The target was the cytochrome c oxidase assembly factor 4 homolog from Papilionoidea.

Target sequence: MTIKPREKVETDDDPVESMLKKAGCLDLHYKVQECINTTKDWRKCQTEVNNFKDCITKHKQEMTQLKS

Starting nanobody, numbered sequentially along the chain: EVQLLESGGGLVQAGDSLRLSCAASGRTDSIIYMGWFRQAPGKEREFVAAIVDLIDFMYYADSVKGRFTISRDNAKNTVYLQMNSLKPEDTAIYYCAADGGFSITGLLKEGGYDYWGQGTQVTVSS

This is the structural model for those sequences.
Amino acid sequence: MTIKPREKVETDDDPVESMLKKAGCLDLHYKVQECINTTKDWRKCQTEVNNFKDCITKHKQEMTQLKS
Amino acid sequence: EVQLLESGGGLVQAGDSLRLSCAASGRTDSIIYMGWFRQAPGKEREFVAAIVDLIDFMYYADSVKGRFTISRDNAKNTVYLQMNSLKPEDTAIYYCAADGGFSITGLLKEGGYDYWGQGTQVTVSS
């Protein structure tokens, strides 16, 4: 499944999206989102959630807010 | 259906601390993430902080990073905003928000939240 562009593209500077993109976890985030939107119950989406959590954990450096 | 109630606002002096609370009730097991926004008179509502407990992720606006801490009490369905080193610029109505979708890329936007509290006033005098 591929992510379709939305009409609201004026917000391309979202720093959380940038963090997920740099970590390579953005597609996994959308898979969780799609599952929860479909089932209305995050407990039914454990495979997707675990895959996303694993990705974030492996790429912790990219998931940290910018340090000064 | 989720109801949110903020508390802990008040009048303090610059440099003081306050802790805001947001109690969630109703179908709280459907909440995926919660956040805080604020609105000063004559300004747009702006993002302050958010927490996605499921993945242990917190994010802060640059203006409050290092001074404010968002946390959650899992047993109470309550989210807190610990506000330290308060400045007059922090004066605003603070709103708690929550959502049942997994829109982590929408955390910083009002449109990313379906449920809102009525707000609590924080006033910081110089």
């Amino acid at each position: 499944m591929t992510i379709k562009p939305r009409e609201k593209v004026e917000t391309d500077d979202d720093p959380v999206e940038s963090m997920l993109k740099k970590a390579g976890c953005l597609d996994l985030h959308y898979k969780v989102q799609e599952c929860i939107n479909t089932t209305k119950d995050w407990r039914k989406c454990q495979t997707e959630v675990n895959n996303f959590k694993d990705c974030i954990t492996k790429h912790k450096q990219e998931m940290t807010q910018l340090k000064s | 259906e989720v109801q949110l109630l903020e508390s802990g606002g008040g009048l303090v002096q610059a440099g003081d601390s306050l802790r805001l609370s947001c109690a969630a009730s109703g179908r709280t097991d459907s909440i995926i993430y919660m956040g805080w926004f604020r609105q000063a008179p004559g300004k747009e509502r702006e993002f302050v902080a958010a927490i996605v407990d499921l993945i242990d992720f917190m994010y802060y606006a640059d203006s409050v990073k290092g001074r404010f801490t968002i946390s959650r009490d899992n047993a109470k369905n309550t989210v807190y905003l610990q506000m330290n080193s308060l400045k007059p610029e922090d004066t605003a109505i603070y709103y708690c928000a929550a959502d049942g979708g997994f829109s982590i890329t929408g955390l910083l936007k009002e449109g990313g939240y379906d449920y809102w509290g009525q707000g609590t006033q924080v006033t910081v005098s110089s």

Every structure and every effect on binding described here was computed, not measured.

## Variant 1: Gly106Arg and Lys109Arg

The Gly106Arg/Lys109Arg variant was predicted to bind more strongly than the starting design, and it became the current lead. In the binder's CDR3, Gly106 had made no stable contact, while Lys109 had formed a salt bridge with target Asp14. Both arginines only grazed Asp14. Extra positive charge may have suited this acidic stretch, but the contacts alone did not explain the gain.

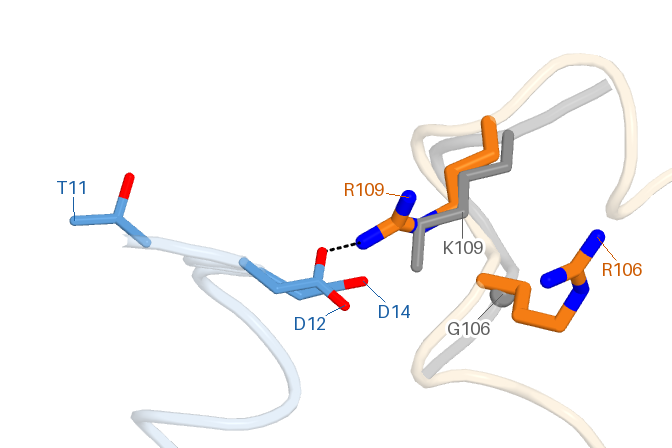
Gly106Arg and Lys109Arg near target Thr11, Asp12 and Asp14, with old side chains gray, new ones orange and target residues blue. Throughout, dashed lines are the polar contacts of just the one model drawn; the text goes by what most predictions agree on, which may be fewer bonds.

## Variant 2: Asp56Asn and Phe57Leu

Between the current lead and the Asp56Asn/Phe57Leu variant, the better predicted binder was the lead, by far. In CDR2, Phe57 had rested against target Val16, Met19 and Met63, whereas leucine held none of them. Neither residue at binder position 56 made a lasting contact. Losing the ring from that hydrophobic patch was a plausible cause.

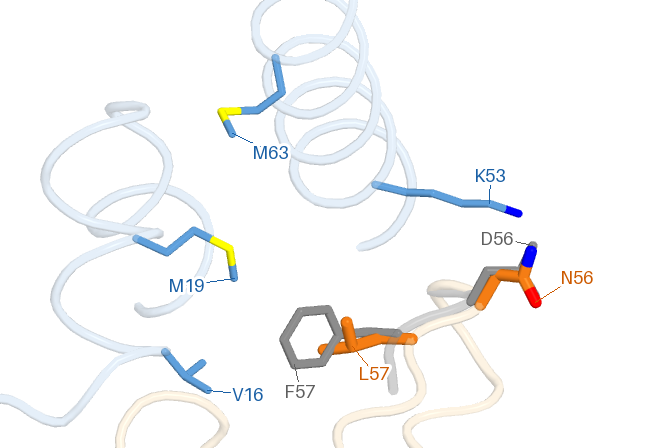
Phe57Leu and Asp56Asn with target Val16, Met19, Lys53 and Met63.

## Variant 3: Tyr59Pro and Phe102Met

Checked in silico, Tyr59Pro with Phe102Met looked like a major downgrade. Binder Tyr59 had covered target Pro15, Val16, Met19 and Gln65. In CDR3, Phe102 had nestled among target His29, Val32, Gln33, Ile36 and Phe52. With both rings gone, the nanobody could not be placed reliably, and neither mutation could be singled out.

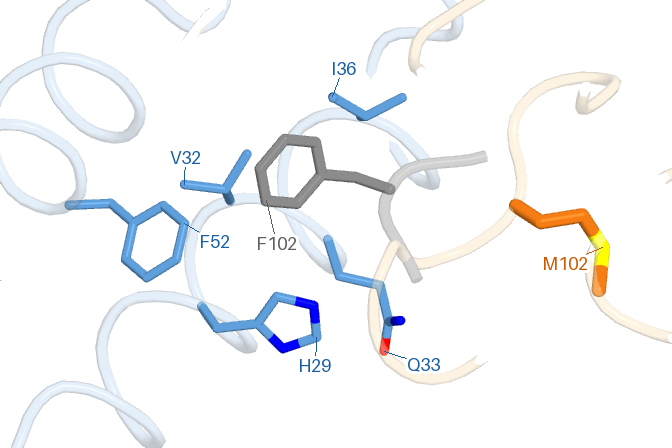
Phe102Met laid onto the earlier design's pose, with target His29, Val32, Gln33, Ile36 and Phe52.

## Variant 4: Ile104Trp and Arg109His

With Ile104Trp and Arg109His, predicted affinity fell far below the current lead's. Binder Trp104 kept isoleucine's contacts with target Val16, Leu20, His29 and Phe52 and added Met63, while binder His109 hydrogen-bonded to target Asp14. Elsewhere in the binder, however, Ile55 lost target Phe52 and Arg27 approached the like-charged target Arg43. The bulky indole may have disturbed the wider fit.

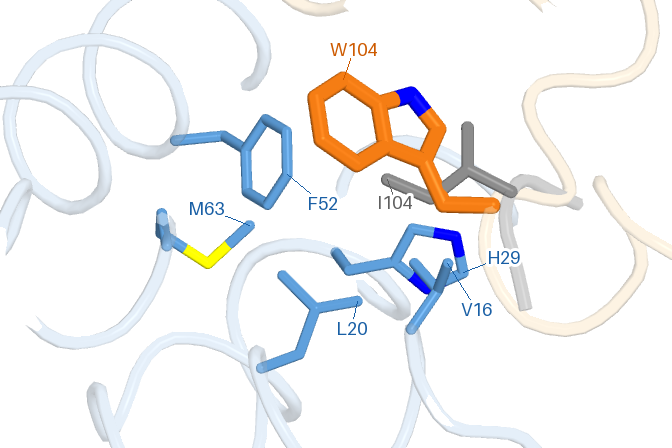
Ile104Trp among target Val16, Leu20, His29, Phe52 and Met63.

## Variant 5: Phe57Met and Phe102Tyr

Phe57Met plus Phe102Tyr gave a much worse predicted binder than the current lead. No trustworthy binding arrangement emerged. Both phenylalanines had occupied largely nonpolar patches on the target, so a flexible methionine at one and an added hydroxyl at the other could each have been costly.

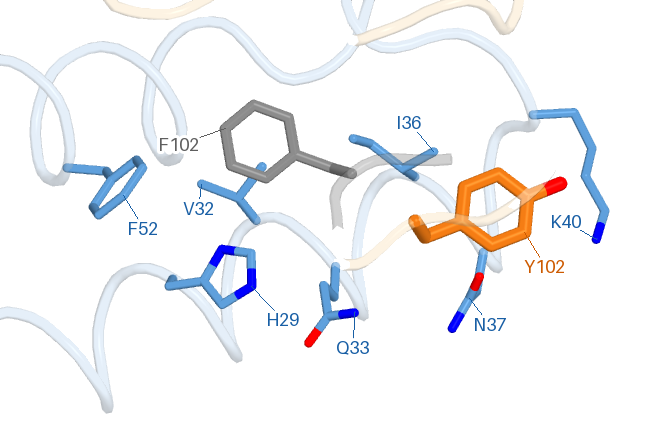
Phe102Tyr with nearby target residues, including His29, Val32, Ile36 and Phe52.

## Variant 6: Ile55Val and Phe57Leu

The Ile55Val/Phe57Leu variant was expected to bind far more weakly than the current lead. Binder Val55 retained target Phe52 and Lys53 and added Ile56, but binder Leu57 merely brushed target Met63. Framework Lys65 also lost its hold on target Gln65 and Leu66. As in variant 2, leucine seemed a poor substitute for the ring, though it was again paired with another mutation.

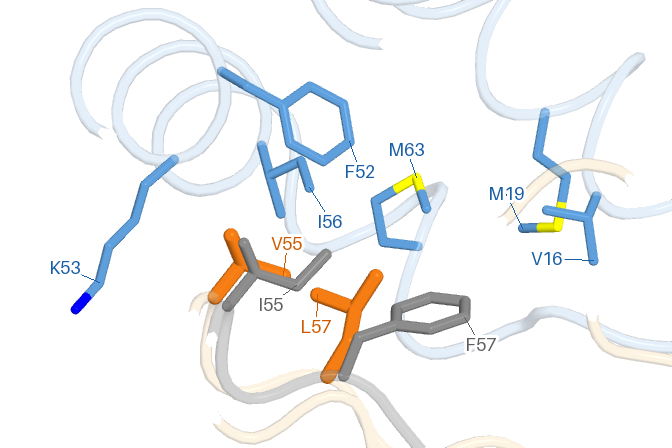
Ile55Val and Phe57Leu with target Val16, Met19, Phe52, Lys53, Ile56 and Met63.

## Variant 7: Leu54Lys and Leu108Val

Of the current lead and the Leu54Lys/Leu108Val variant, the lead was the better modelled binder. In CDR2, Leu54 had touched target Trp42 and Val49, and lysine kept only Trp42. Binder position 108 met target Pro15 with either side chain. A charged group probably suited the greasy Trp42 and Val49 surface poorly.

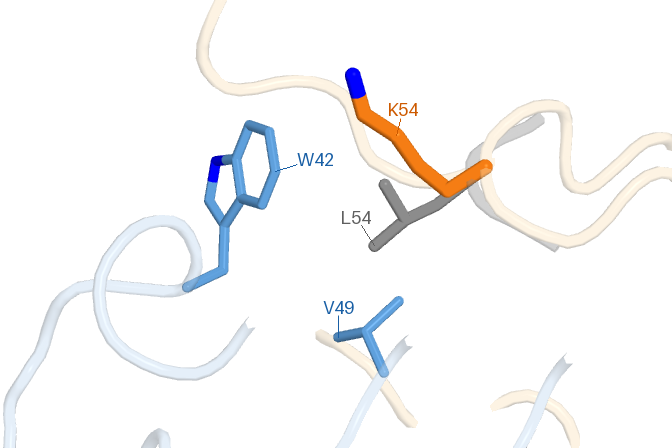
Leu54Lys beside target Trp42 and Val49.

## Variant 8: Tyr59Pro and Thr105Val

In silico, Tyr59Pro with Thr105Val looked like a downgrade. Binder Val105 kept threonine's contact with target Glu17 and added Leu20 and His29, but binder Pro59 lost all of tyrosine's partners. The nanobody shifted, and its Leu54, Ile55 and Phe57 each lost a contact. Gains in CDR3 apparently could not pay for a loosened CDR2.

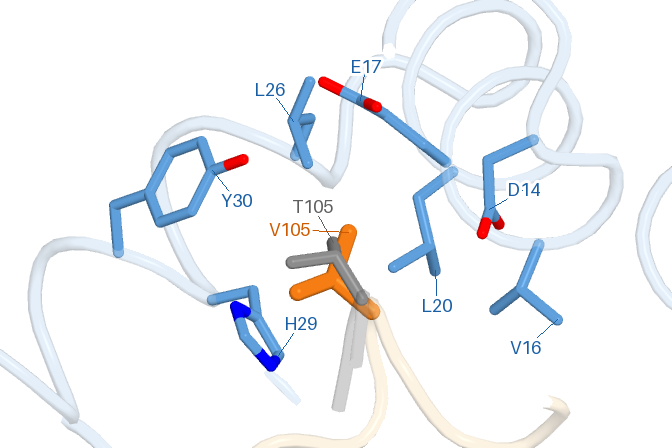
Thr105Val with surrounding target residues, including Glu17, Leu20 and His29.

## Variant 9: Ile104Thr and Arg109Lys

Computed affinity dropped sharply from the current lead with Ile104Thr and Arg109Lys. The variant had no dependable placement. Binder Ile104 had sat against target Val16, Leu20, His29 and Phe52, where a smaller, polar threonine would be expected to pack poorly. That seemed the likelier cause, since Lys109 simply restored the binder's starting residue.

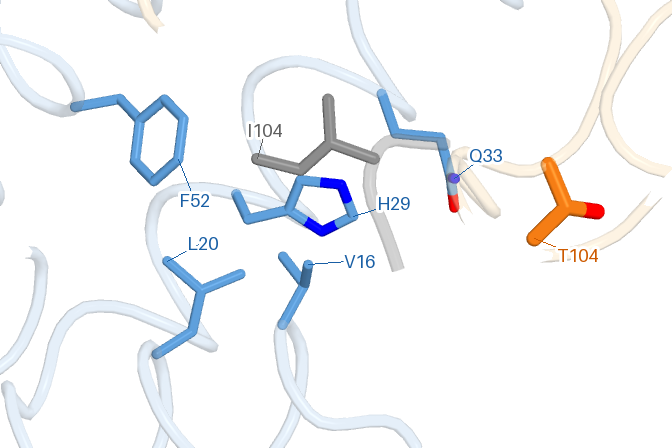
Ile104Thr laid onto the earlier design's pose, with target Val16, Leu20, His29, Gln33 and Phe52.

## Variant 10: Ile32Leu and Ser103Asp

Ile32Leu plus Ser103Asp made a better predicted binder, and both joined Arg106 and Arg109 in the current lead. In CDR1, Ile32 had contacted only target Trp42, while leucine also reached Ile36. Binder Asp103 gave up serine's hydrogen bond to target Gln33 and just skimmed that residue and His29. Leucine's different branching may have improved the hydrophobic fit, although neither mutation was tested alone.

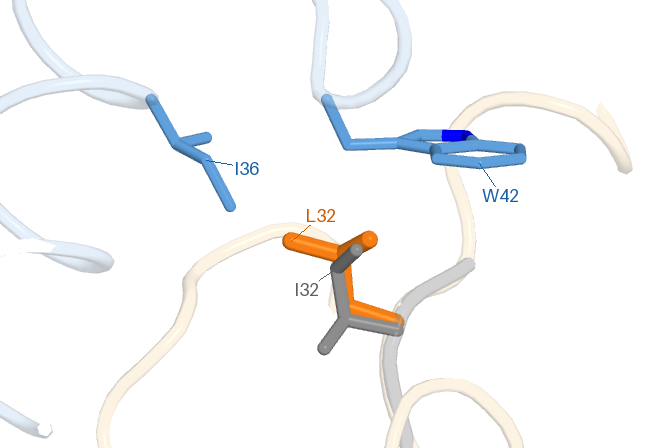
Ile32Leu beside target Ile36 and Trp42.

## Variant 11: Leu54Lys and Leu108Val

Built on the updated lead, the Leu54Lys/Leu108Val variant was again predicted to bind more weakly. Binder position 54 lost target Val49 as before, and position 108 kept target Pro15. Binder Leu32 also lost target Ile36, and binder Phe102 stopped packing against target Gln33, suggesting a disturbance that spread across loops.

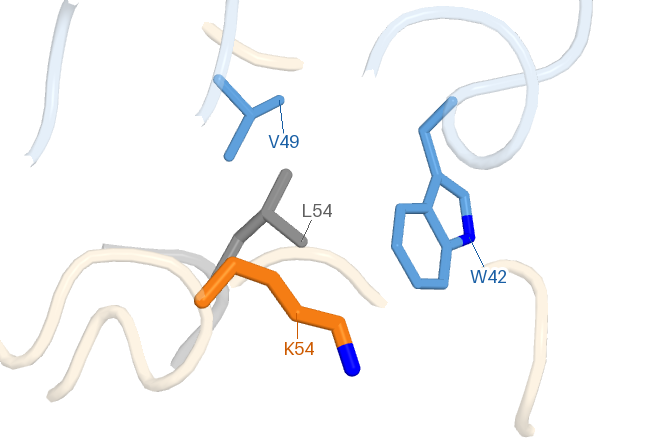
Leu54Lys with target Trp42 and Val49.

## Variant 12: Leu108Val and Gly111Ser

Between the current lead and the Leu108Val/Gly111Ser variant, neither was clearly the better predicted binder, so the lead stayed. Valine preserved leucine's contact with target Pro15, and binder position 111 had no stable partner either way. This apparent tolerance of Val108 pointed to Leu54Lys as the liability in variants 7 and 11.

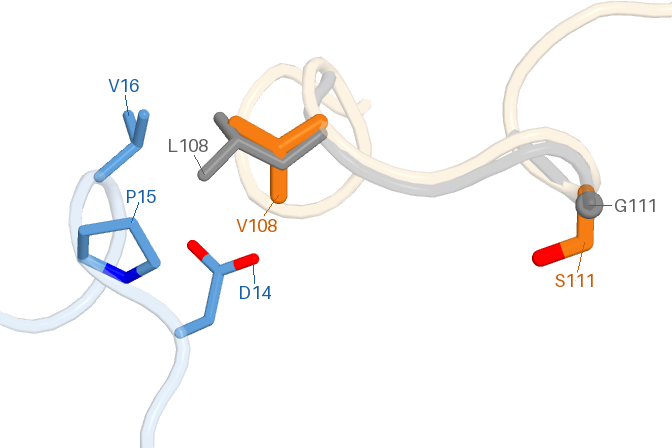
Leu108Val and Gly111Ser with target Asp14, Pro15 and Val16.

## Variant 13: Tyr59Ile and Asp103Asn

Checked computationally, Tyr59Ile with Asp103Asn looked like a step down in binding. Isoleucine reduced tyrosine's broad packing to glancing contact with target Val16 and Met19, while binder position 103 remained lightly engaged. Binder Tyr60 lost its backbone hydrogen bond to target Gln65, and binder Asp29 lost its links to target Trp42 and Arg43. Hydrophobicity alone seemed insufficient at position 59.

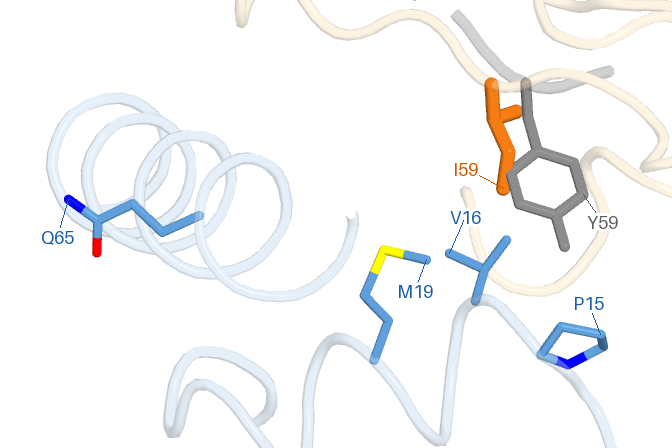
Tyr59Ile with target Pro15, Val16, Met19 and Gln65.

## Variant 14: Ile55Val and Asp103Glu

With Ile55Val and Asp103Glu, modelled affinity was greatly diminished versus the current lead. Binder Ile55 had leaned on target Phe52 and Ile56, and binder Asp103 had lain near target His29 and Gln33. Each side chain changed by just one carbon, yet the complex became too uncertain for contacts to explain the loss.

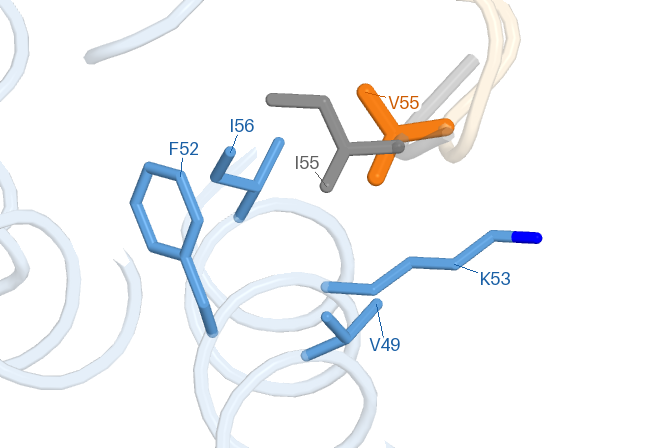
Ile55Val with target Val49, Phe52, Lys53 and Ile56.

## Variant 15: Ile55Val and Phe102Tyr

Ile55Val plus Phe102Tyr yielded a far worse computed binder. Binder Val55 kept isoleucine's partners and added target Lys53. Binder Tyr102, however, retained only target Ile36, losing His29, Val32, Gln33 and Phe52, along with the backbone hydrogen bond to Gln33. The pocket probably had no comfortable place for a hydroxyl, though Val55 may also have contributed.

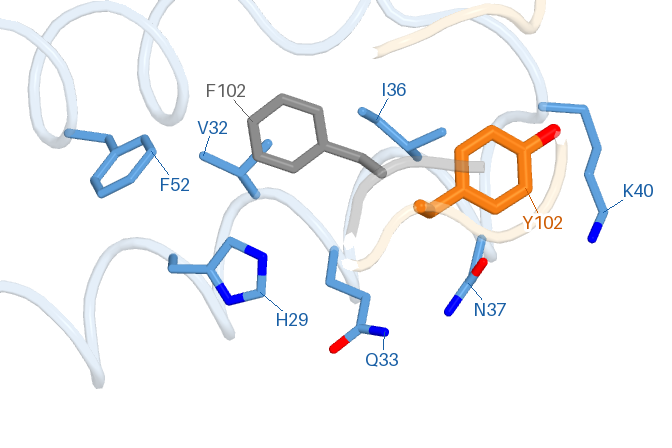
Phe102Tyr with target residues including His29, Val32, Gln33, Ile36 and Phe52.

## Variant 16: Asp29Trp and Leu54Ile

The Asp29Trp/Leu54Ile variant was expected to bind less well than the current lead. In CDR1, Trp29 kept the backbone hydrogen bond to target Trp42 but traded the salt bridge with target Arg43 for packing. Binder Ile54 lost target Trp42 and only grazed Val49 and Lys53. Either the missing charge or the altered branching could have been responsible.

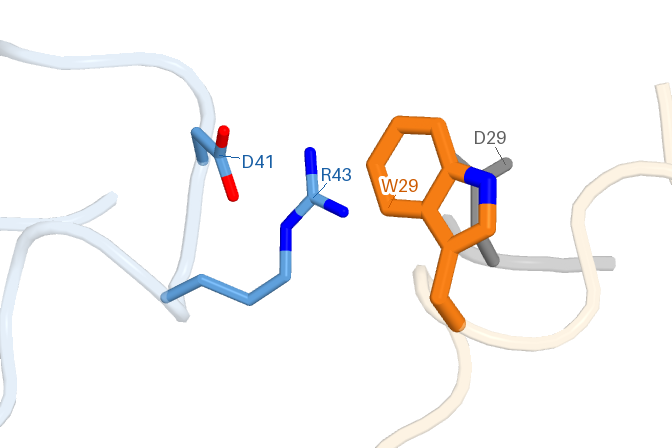
Asp29Trp beside target Asp41 and Arg43.

## Variant 17: Phe102Gly and Thr105Pro

In silico, Phe102Gly with Thr105Pro looked like a severe downgrade. No credible complex was found. Glycine removed the ring that had sat between target helices, while proline replaced the threonine next to target Glu17. Both could also have reshaped CDR3, since glycine loosens a backbone and proline restricts it.

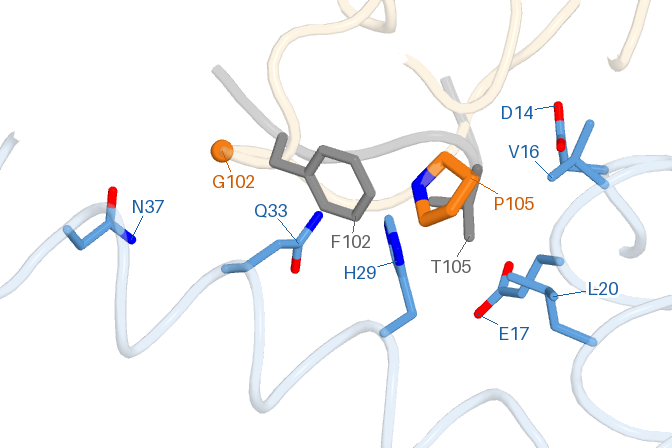
Phe102Gly and Thr105Pro with target residues including Glu17, Leu20, His29 and Gln33.

## Variant 18: Asp56Leu and Arg109Lys

Predicted affinity was roughly retained with Asp56Leu and Arg109Lys, and the current lead was kept. Binder Leu56 settled against target Lys53, which aspartate had scarcely reached. Binder Lys109 exchanged arginine's packing and hydrogen bond at target Thr11 for a salt bridge with Asp14. Either both mutations mattered little or their effects cancelled.

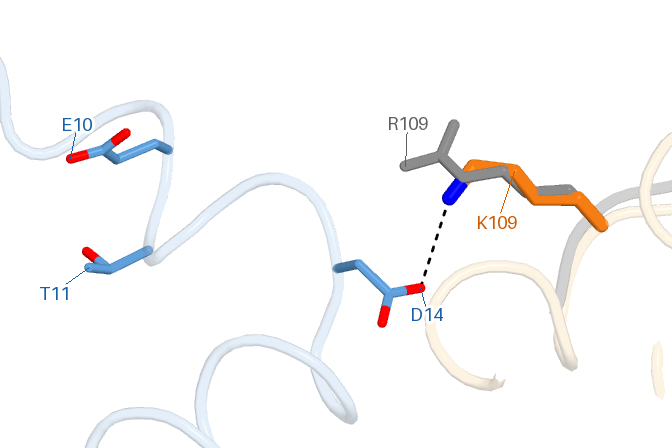
Arg109Lys near target Glu10, Thr11 and Asp14.

## Variant 19: Ile55Trp and Thr105Asn

Ile55Trp plus Thr105Asn produced a much poorer predicted binder than the current lead. Its position on the target was unresolved. Tryptophan may have been too large for isoleucine's place against target Phe52 and Ile56, and asparagine may have fitted less well than threonine beside target Glu17.

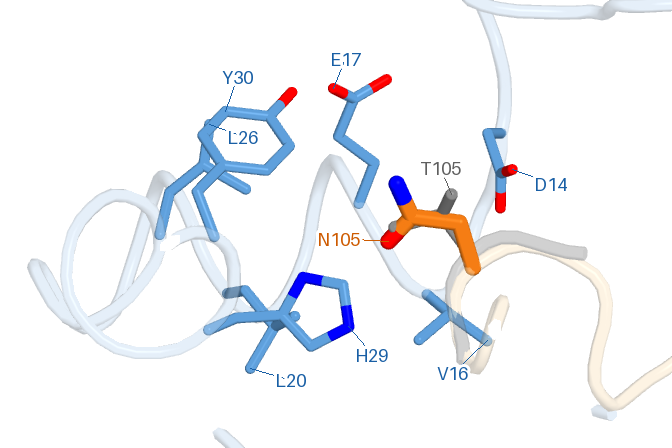
Thr105Asn with target residues including Glu17, Leu20 and His29.

## The best design and what the target favored

Variant 10 was the best overall, carrying Ile32Leu, Ser103Asp, Gly106Arg and Lys109Arg. It was predicted to bind far better than the starting nanobody, and its modelled interface was a confident one.

Final sequence: EVQLLESGGGLVQAGDSLRLSCAASGRTDSILYMGWFRQAPGKEREFVAAIVDLIDFMYYADSVKGRFTISRDNAKNTVYLQMNSLKPEDTAIYYCAADGGFDITRLLREGGYDYWGQGTQVTVSS

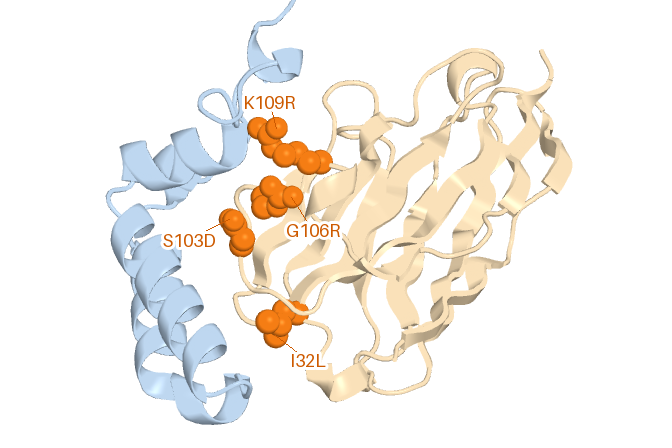
The whole final complex, with the target pale blue, the binder pale orange and side chains that differ from the start as orange spheres.

The predictions favored a binder that covered the target's helices with closely fitting hydrophobic side chains. Aromatic rings carried much of the interface: Phe102 against target His29, Val32, Ile36 and Phe52, and Phe57 and Tyr59 over target Val16 and Met19. Medium aliphatic residues completed it, with Leu32 and Leu54 at target Trp42, Ile55 at target Phe52 and Ile56, and Ile104 at target Val16 and Leu20.

Around that core, the predictions favored binder Asp29 opposite target Arg43, basic residues at binder positions 106 and 109 near the target's acidic loop, and a CDR3 backbone able to hydrogen-bond to target His29 and Gln33. Binder positions 56, 108 and 111 appeared to allow some variation.

They disfavored replacing the aromatic rings, even with tyrosine at 102, as well as putting lysine at 54, resizing Ile55 or Ile104, and introducing proline at 59 or 105. Because every variant paired two mutations, these preferences at single positions remained inferences.